The target was methylated-DNA--protein-cysteine methyltransferase from Sutterellaceae.

Target sequence: MSFTALYGEDPERSLWRMPAPWGSLILTECFGTLWQIEPDFTPCETPDAAPEVIARAFAVLEGYLTAPAPAAAHDVTRLFELPRLTNLPEFSRSVLRTLCETAPGTVLSYAEIAAKCGRPGAVAAVSRILASNPFPLLIPCHRAAAAGDIKRFDVTDPATFAPKTWLGQQEFSQIAAWLRLHELAFAA

Starting minibinder sequence: MKYTERDLLEALDELVKDMDPDDAFVKRNQVIAAKSRVLRKVYGDGVHIKINSENLTEENIEEMRRLARAEGVTDEEFDKFIAALRKIAEERDR

Here is the predicted structure of the unmutated complex.
Amino acid sequence: MSFTALYGEDPERSLWRMPAPWGSLILTECFGTLWQIEPDFTPCETPDAAPEVIARAFAVLEGYLTAPAPAAAHDVTRLFELPRLTNLPEFSRSVLRTLCETAPGTVLSYAEIAAKCGRPGAVAAVSRILASNPFPLLIPCHRAAAAGDIKRFDVTDPATFAPKTWLGQQEFSQIAAWLRLHELAFAA
Amino acid sequence: MKYTERDLLEALDELVKDMDPDDAFVKRNQVIAAKSRVLRKVYGDGVHIKINSENLTEENIEEMRRLARAEGVTDEEFDKFIAALRKIAEERDR
């Protein structure tokens, strides 16, 4: 069933900014639900008020940016029930969910993720799925690495963040490096 | 011509209808990302902005193509998407 058939109307989208250490995070609300998270370098102030779905996402993201902790099981469940992830293909769902179940400060290679998801060798498919993640931070794609030996790499090296071919992903790599360093500071 | 979000979602369905499901998921998100970036340029950097697809105009479609190409959408794929989008909008207006 297409998303349009499910909801029937053509609603406005609302973009909500929250402050982040690199500038801001942009949260898109569509159809009364969280639709997208996108980092941005433009700083902002906290909005005075926001719809409940956005305010809840703000609280989760602010908590993570202050002190990263493993995601609560009910938050992961709620995330995968969002309309944006409805009818997610089984392999794509498995890849994204595997990352949600990692602890902060860990990194998995694309090959490890592919194997965990029942398709060993599907490295390119994992890479493309992660590049298309609509909810970075909540689905922590920064914990995936193209190279298998992240312990020997500078965590800020763009070569450890695939896909290397996406211009939007190149901009995200700077933020992803920050996220990896942030998590390592809290890893015990 | 004015495009609705429904027009865009239906055009995406047409673009991906014969793709493997995981490839379809990827392709949809690549086009959505390009659209979001084009429309953000139109609406600016406010703390809270309401946007709609009606500001996706023929003038800024070429910028959307450039951003989609950077996301991994081929020109052939983008042409199919835009052709579907225009056809859907024309049939809506009849």

All structures and binding outcomes described here were predicted by computer, and none was measured.

Round 1 mutated binder Glu54 to Ser, in the third strand, where the glutamate had no consistent contact with the target. The mutant was predicted to bind better than the starting design and became the baseline. Ser54 made no consistent contact either, and binder Ile51 stopped packing against target Arg13, so the contacts did not explain the gain.

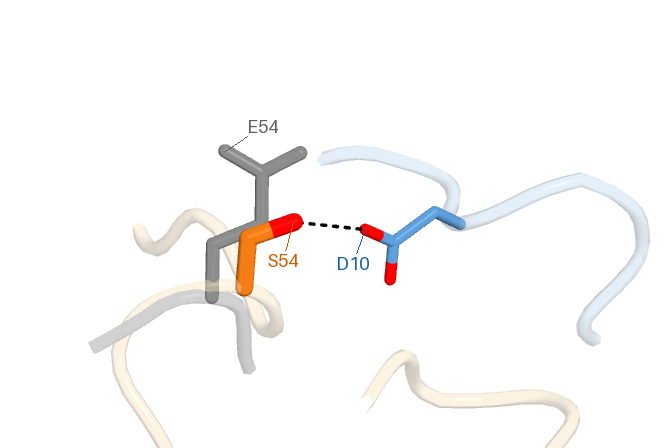
Binder Glu54 to Ser near target Asp10, with the old side chain in gray, the new one in orange and target residues in blue. Here and below, any dashes link polar atoms that lie close in one sampled model; some don't hold up in repeat predictions, and the text doesn't count them.

Round 2 changed binder Met64 to Phe, at a third-helix position that lay clear of the target. Predicted binding was much stronger, and the mutation joined the baseline. Phe64 also stayed out of the interface, but binder Phe25 traded target Pro89 for Leu96, and binder His48 gained a hydrogen bond to target Ser14. The aromatic ring may have acted indirectly, by firming up the binder's own fold.

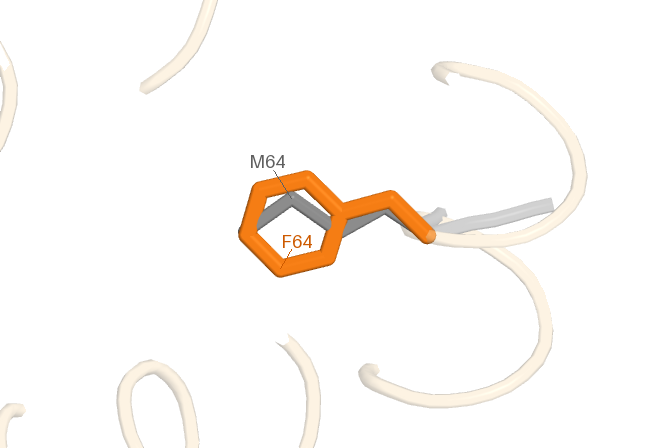
Binder Met64 to Phe, with no target residue close enough to be drawn.

In round 3, binder Lys50, which rested against target Glu12 from the second strand, was mutated to Arg. Predicted binding was about the same, so the baseline kept Lys. The arginine leaned on target Pro11 instead, the binder's first helix picked up contacts with target Phe31, and the His48 hydrogen bond disappeared. One long, positive side chain apparently served as well as the other.

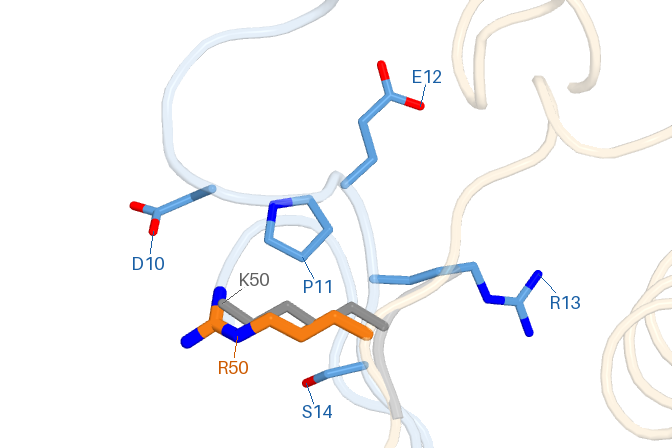
Binder Lys50 to Arg beside target residues Asp10 through Ser14.

Round 4 took binder Glu71 to Lys. This third-helix glutamate had only grazed target Leu167. The design was predicted to bind far worse and was dropped. Lys71 still just brushed Leu167, but the binder shifted on the target and lost the backbone hydrogen bond from its Val47 to target Arg17, along with contacts to target Glu38 and Thr42. Reversing the charge near target Lys164 may have unsettled the pose, although the local contacts did not establish a cause.

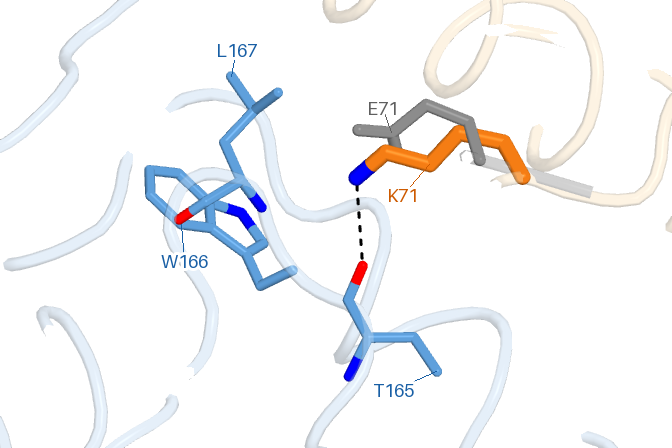
Binder Glu71 to Lys near target Thr165, Trp166 and Leu167, with the old binder laid onto the new pose.

Round 5 mutated binder Phe25 to His. From the second helix, the phenyl ring had packed against target Leu88, Ser92 and Leu96. Predicted binding was much weaker, and Phe stayed. Histidine held on to Leu88 alone, while binder Ile32 came away from target Arg84 and binder Ser36 lost its hydrogen bonds to target Gln36 and Glu38. The smaller, more polar ring probably suited this leucine-lined patch poorly, loosening the helix farther along.

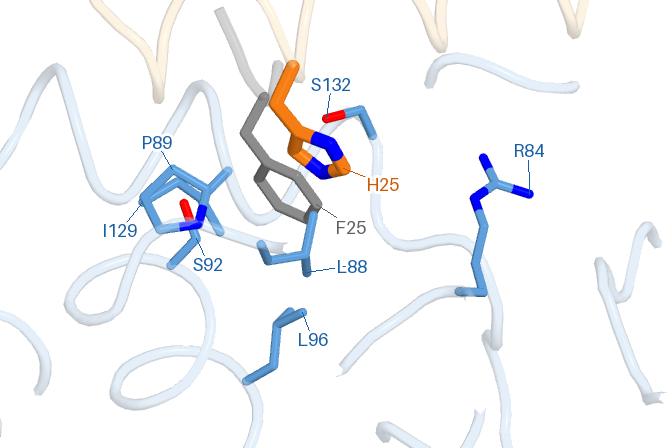
Binder Phe25 to His among target residues including Leu88, Pro89, Ser92 and Leu96.

Round 6 replaced binder Arg6 with Lys in the first helix, where the arginine lightly touched target Gly8 and Glu9 in the baseline. The prediction hardly moved, and the mutation was not kept. Lys6 settled against target Thr4, suggesting that either flexible, basic residue could find a place along this stretch.

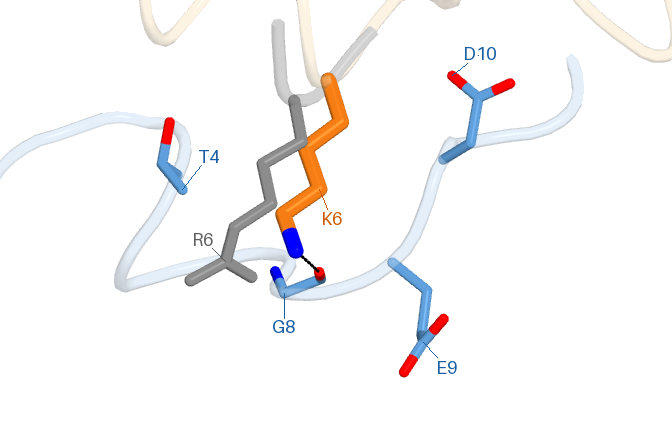
Binder Arg6 to Lys near target Thr4, Gly8, Glu9 and Asp10.

Round 7 mutated binder Lys50, the residue lying against target Glu12, to Ile. This version was predicted to bind worse, leaving the baseline unchanged. Isoleucine still packed against Glu12, but the hydrogen bond from binder His48 to target Ser14 was lost. Arg50 had lost that bond without penalty, so the likelier cause was the removal of a positive charge beside the target's acidic loop.

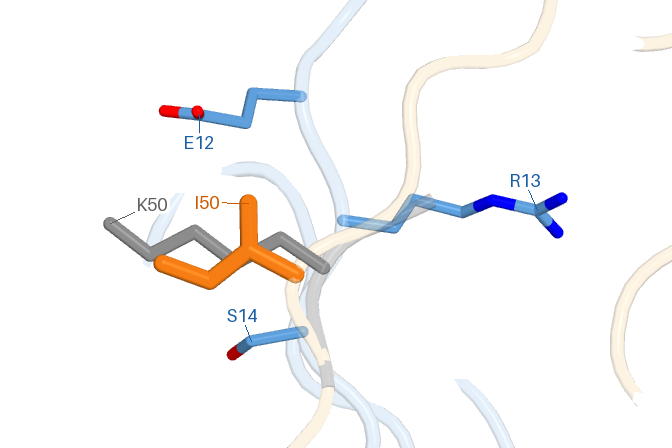
Binder Lys50 to Ile beside target Glu12, Arg13 and Ser14.

In round 8, binder Glu5 was changed to Leu. This first-helix residue had packed against target Tyr7 and Arg13 and formed a salt bridge with the latter. Predicted binding weakened, and the mutation was discarded. Leucine still touched Arg13 but gave up Tyr7 and could not form the salt bridge. Nonpolar contact with the arginine seemed a poor substitute for pairing with its charge.

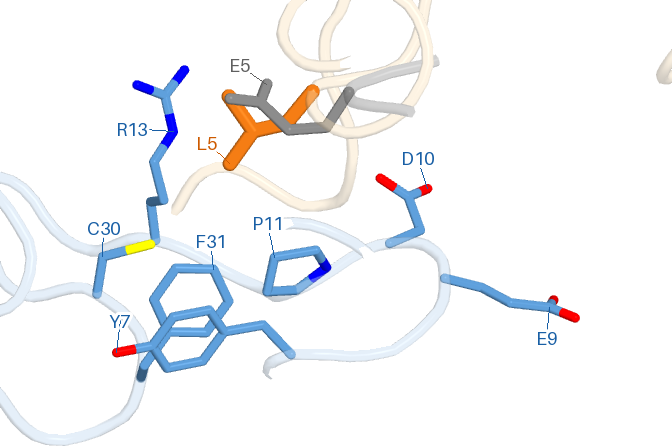
Binder Glu5 to Leu among target residues including Tyr7, Arg13, Cys30 and Phe31.

Round 9 mutated binder Glu71, with its slight contact to target Leu167, to Gln. The result was predicted to bind worse than the baseline, which retained Glu. Gln71 did form a hydrogen bond to the backbone of target Thr165, and binder Arg37 gained a salt bridge to target Glu38, but binder Ser36 and His48 lost hydrogen bonds. Together with round 4, this suggested that the negative charge mattered, since removing it hurt and reversing it hurt more.

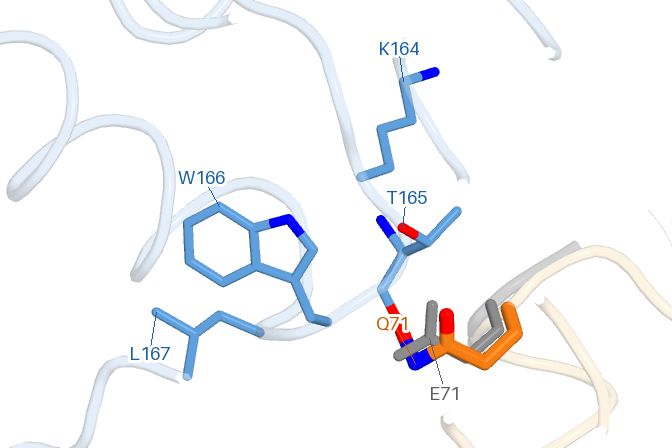
Binder Glu71 to Gln near target Lys164, Thr165, Trp166 and Leu167.

Round 10 changed binder Lys35 to Glu in the second helix, where the lysine had sat close to the like charge of target Arg13. Stronger binding was predicted, and the mutation was carried into the baseline. Glu35 formed a salt bridge with Arg13, and the binder's first helix gained contacts with target Glu9, Cys30 and Phe31. Turning a repulsion into an attraction was the likely benefit, and it came despite the loss of binder His48's hydrogen bond and of binder Ile51's packing against target Leu15.

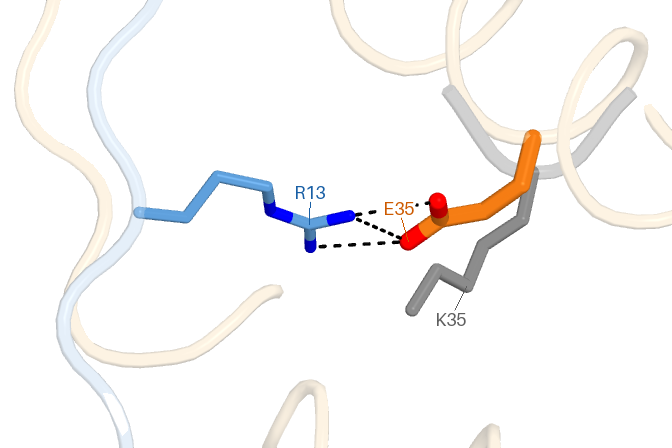
Binder Lys35 to Glu beside target Arg13.

Round 11 mutated binder Asn52 to Ser, at a loop position that skimmed target Pro11 and Glu12. Predicted binding stayed level, and Asn was retained. Serine made the same faint contacts, which fitted a peripheral role. Binder Lys50 lost a salt bridge it had by then formed with target Glu12, so that particular pairing appeared dispensable.

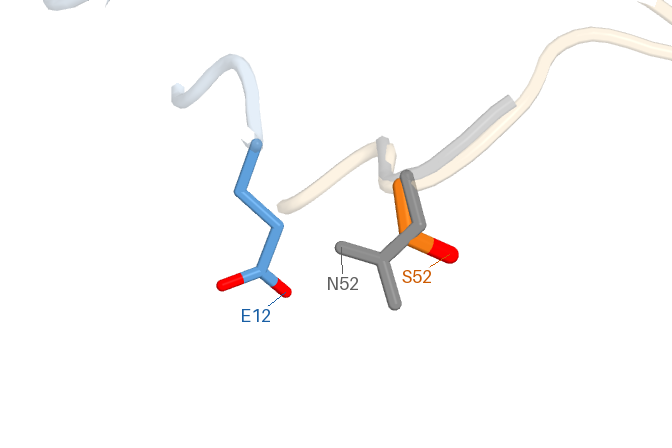
Binder Asn52 to Ser near target Glu12.

In round 12, binder Glu10, a first-helix residue in marginal contact with target Thr4, became Lys. The mutant was predicted to bind about as well as the baseline and was set aside. Lys10 had no lasting contact, and binder Arg6 and Asp13 stopped packing against target Glu9 and Ser2, respectively. Charge probably mattered little at a position so loosely engaged.

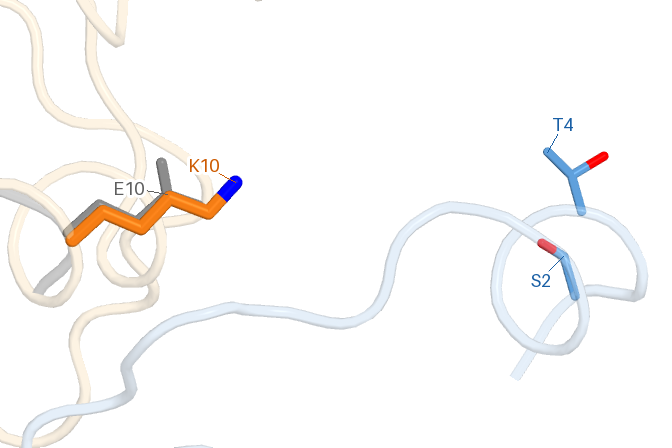
Binder Glu10 to Lys near target Ser2 and Thr4.

Round 13 took binder Arg40 to Leu. This second-helix arginine had packed against target Leu15 and Ile26 and formed salt bridges with target Glu38 and Asp40, while lying near the like charge of target Arg17. There was no clear change in predicted binding, so Arg stayed. Leucine preserved both nonpolar contacts and shed the salt bridges and the repulsion together. Those electrostatic effects may have roughly cancelled, or the packing may have been what counted.

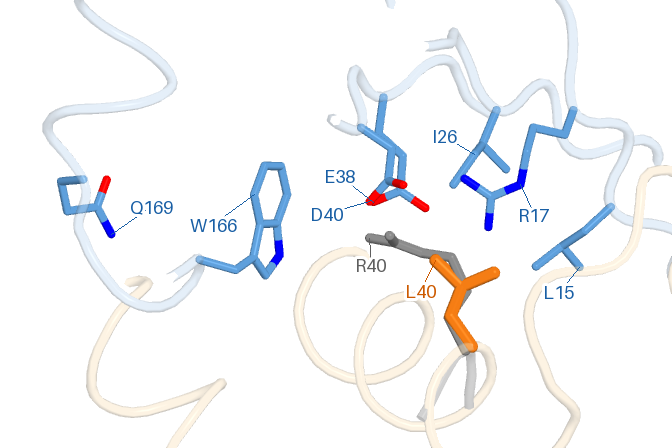
Binder Arg40 to Leu among target residues including Leu15, Arg17, Ile26, Glu38 and Asp40.

Round 14 mutated binder Ile51 to Trp in the second strand, where it shared a backbone hydrogen bond with target Arg13. Predicted binding was essentially unchanged, and the baseline stood. Tryptophan kept that bond and added packing against target Arg13 and Leu15, while binder Asp13 lost its hold on target Ser2. The position seemed to contribute mainly through its backbone, with room for extra bulk but no net reward for it.

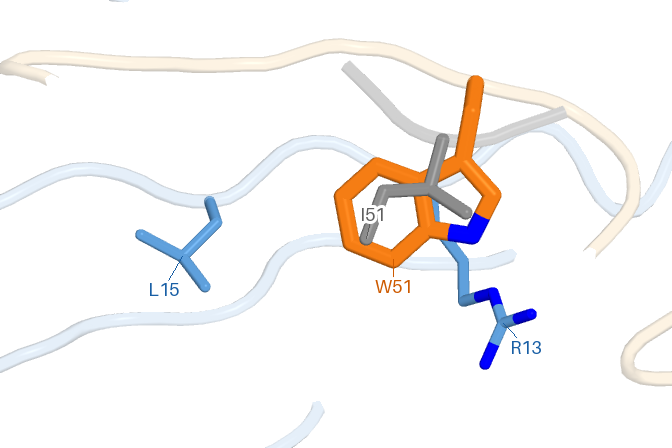
Binder Ile51 to Trp beside target Arg13 and Leu15.

Round 15 changed binder Arg92 to His, in the fourth helix and out of regular contact with the target. The two designs were predicted to bind similarly, and the mutation was not adopted. His92 stayed out of contact too, which probably explained the indifference.

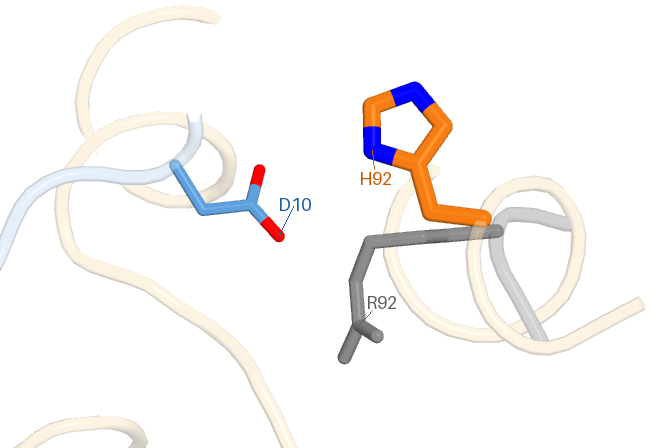
Binder Arg92 to His, with target Asp10 drawn.

The best design was the baseline from round 10, carrying Glu54 to Ser, Met64 to Phe and Lys35 to Glu. It was predicted to bind far better than the starting design, with a confidently modelled interface in which binder Ser54 now donated or accepted a hydrogen bond with target Arg13.

Final sequence: MKYTERDLLEALDELVKDMDPDDAFVKRNQVIAAESRVLRKVYGDGVHIKINSSNLTEENIEEFRRLARAEGVTDEEFDKFIAALRKIAEERDR

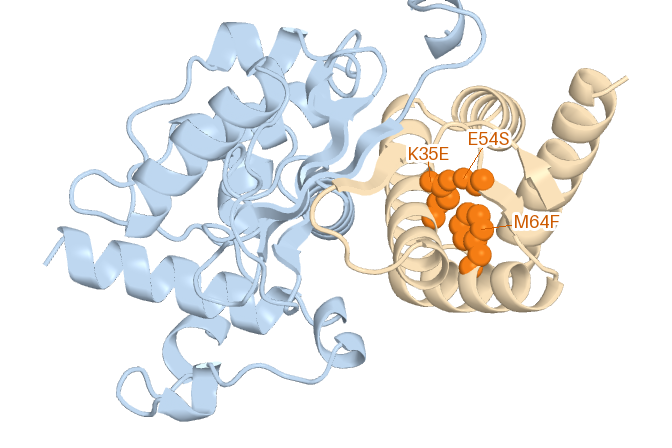
The whole final complex, with the target in pale blue, the binder in pale orange and the side chains that differ from the start as orange spheres.

Overall, the predictions favored acidic side chains at binder positions 5 and 35, facing target Arg13, and a large nonpolar ring at position 25, against target Leu88 and Leu96. They also favored Lys or Arg at binder position 50, Glu at 71 and, for reasons less clear from the contacts, Phe at 64 and Ser at 54. Position 40 accepted either Arg or Leu, both of which covered target Leu15 and Ile26.

The modelled interface also rested on backbone pairing of binder Val47, Ile49 and Ile51 with target Arg17, Leu15 and Arg13. Salt bridges joined binder Asp22, Asp23 and Asp45 to target Arg119, Arg128 and Arg17, respectively, although these aspartates were never mutated. The choices that the predictions argued against were Lys at binder position 35, Leu at 5, His at 25, Ile at 50 and loss of the negative charge at 71.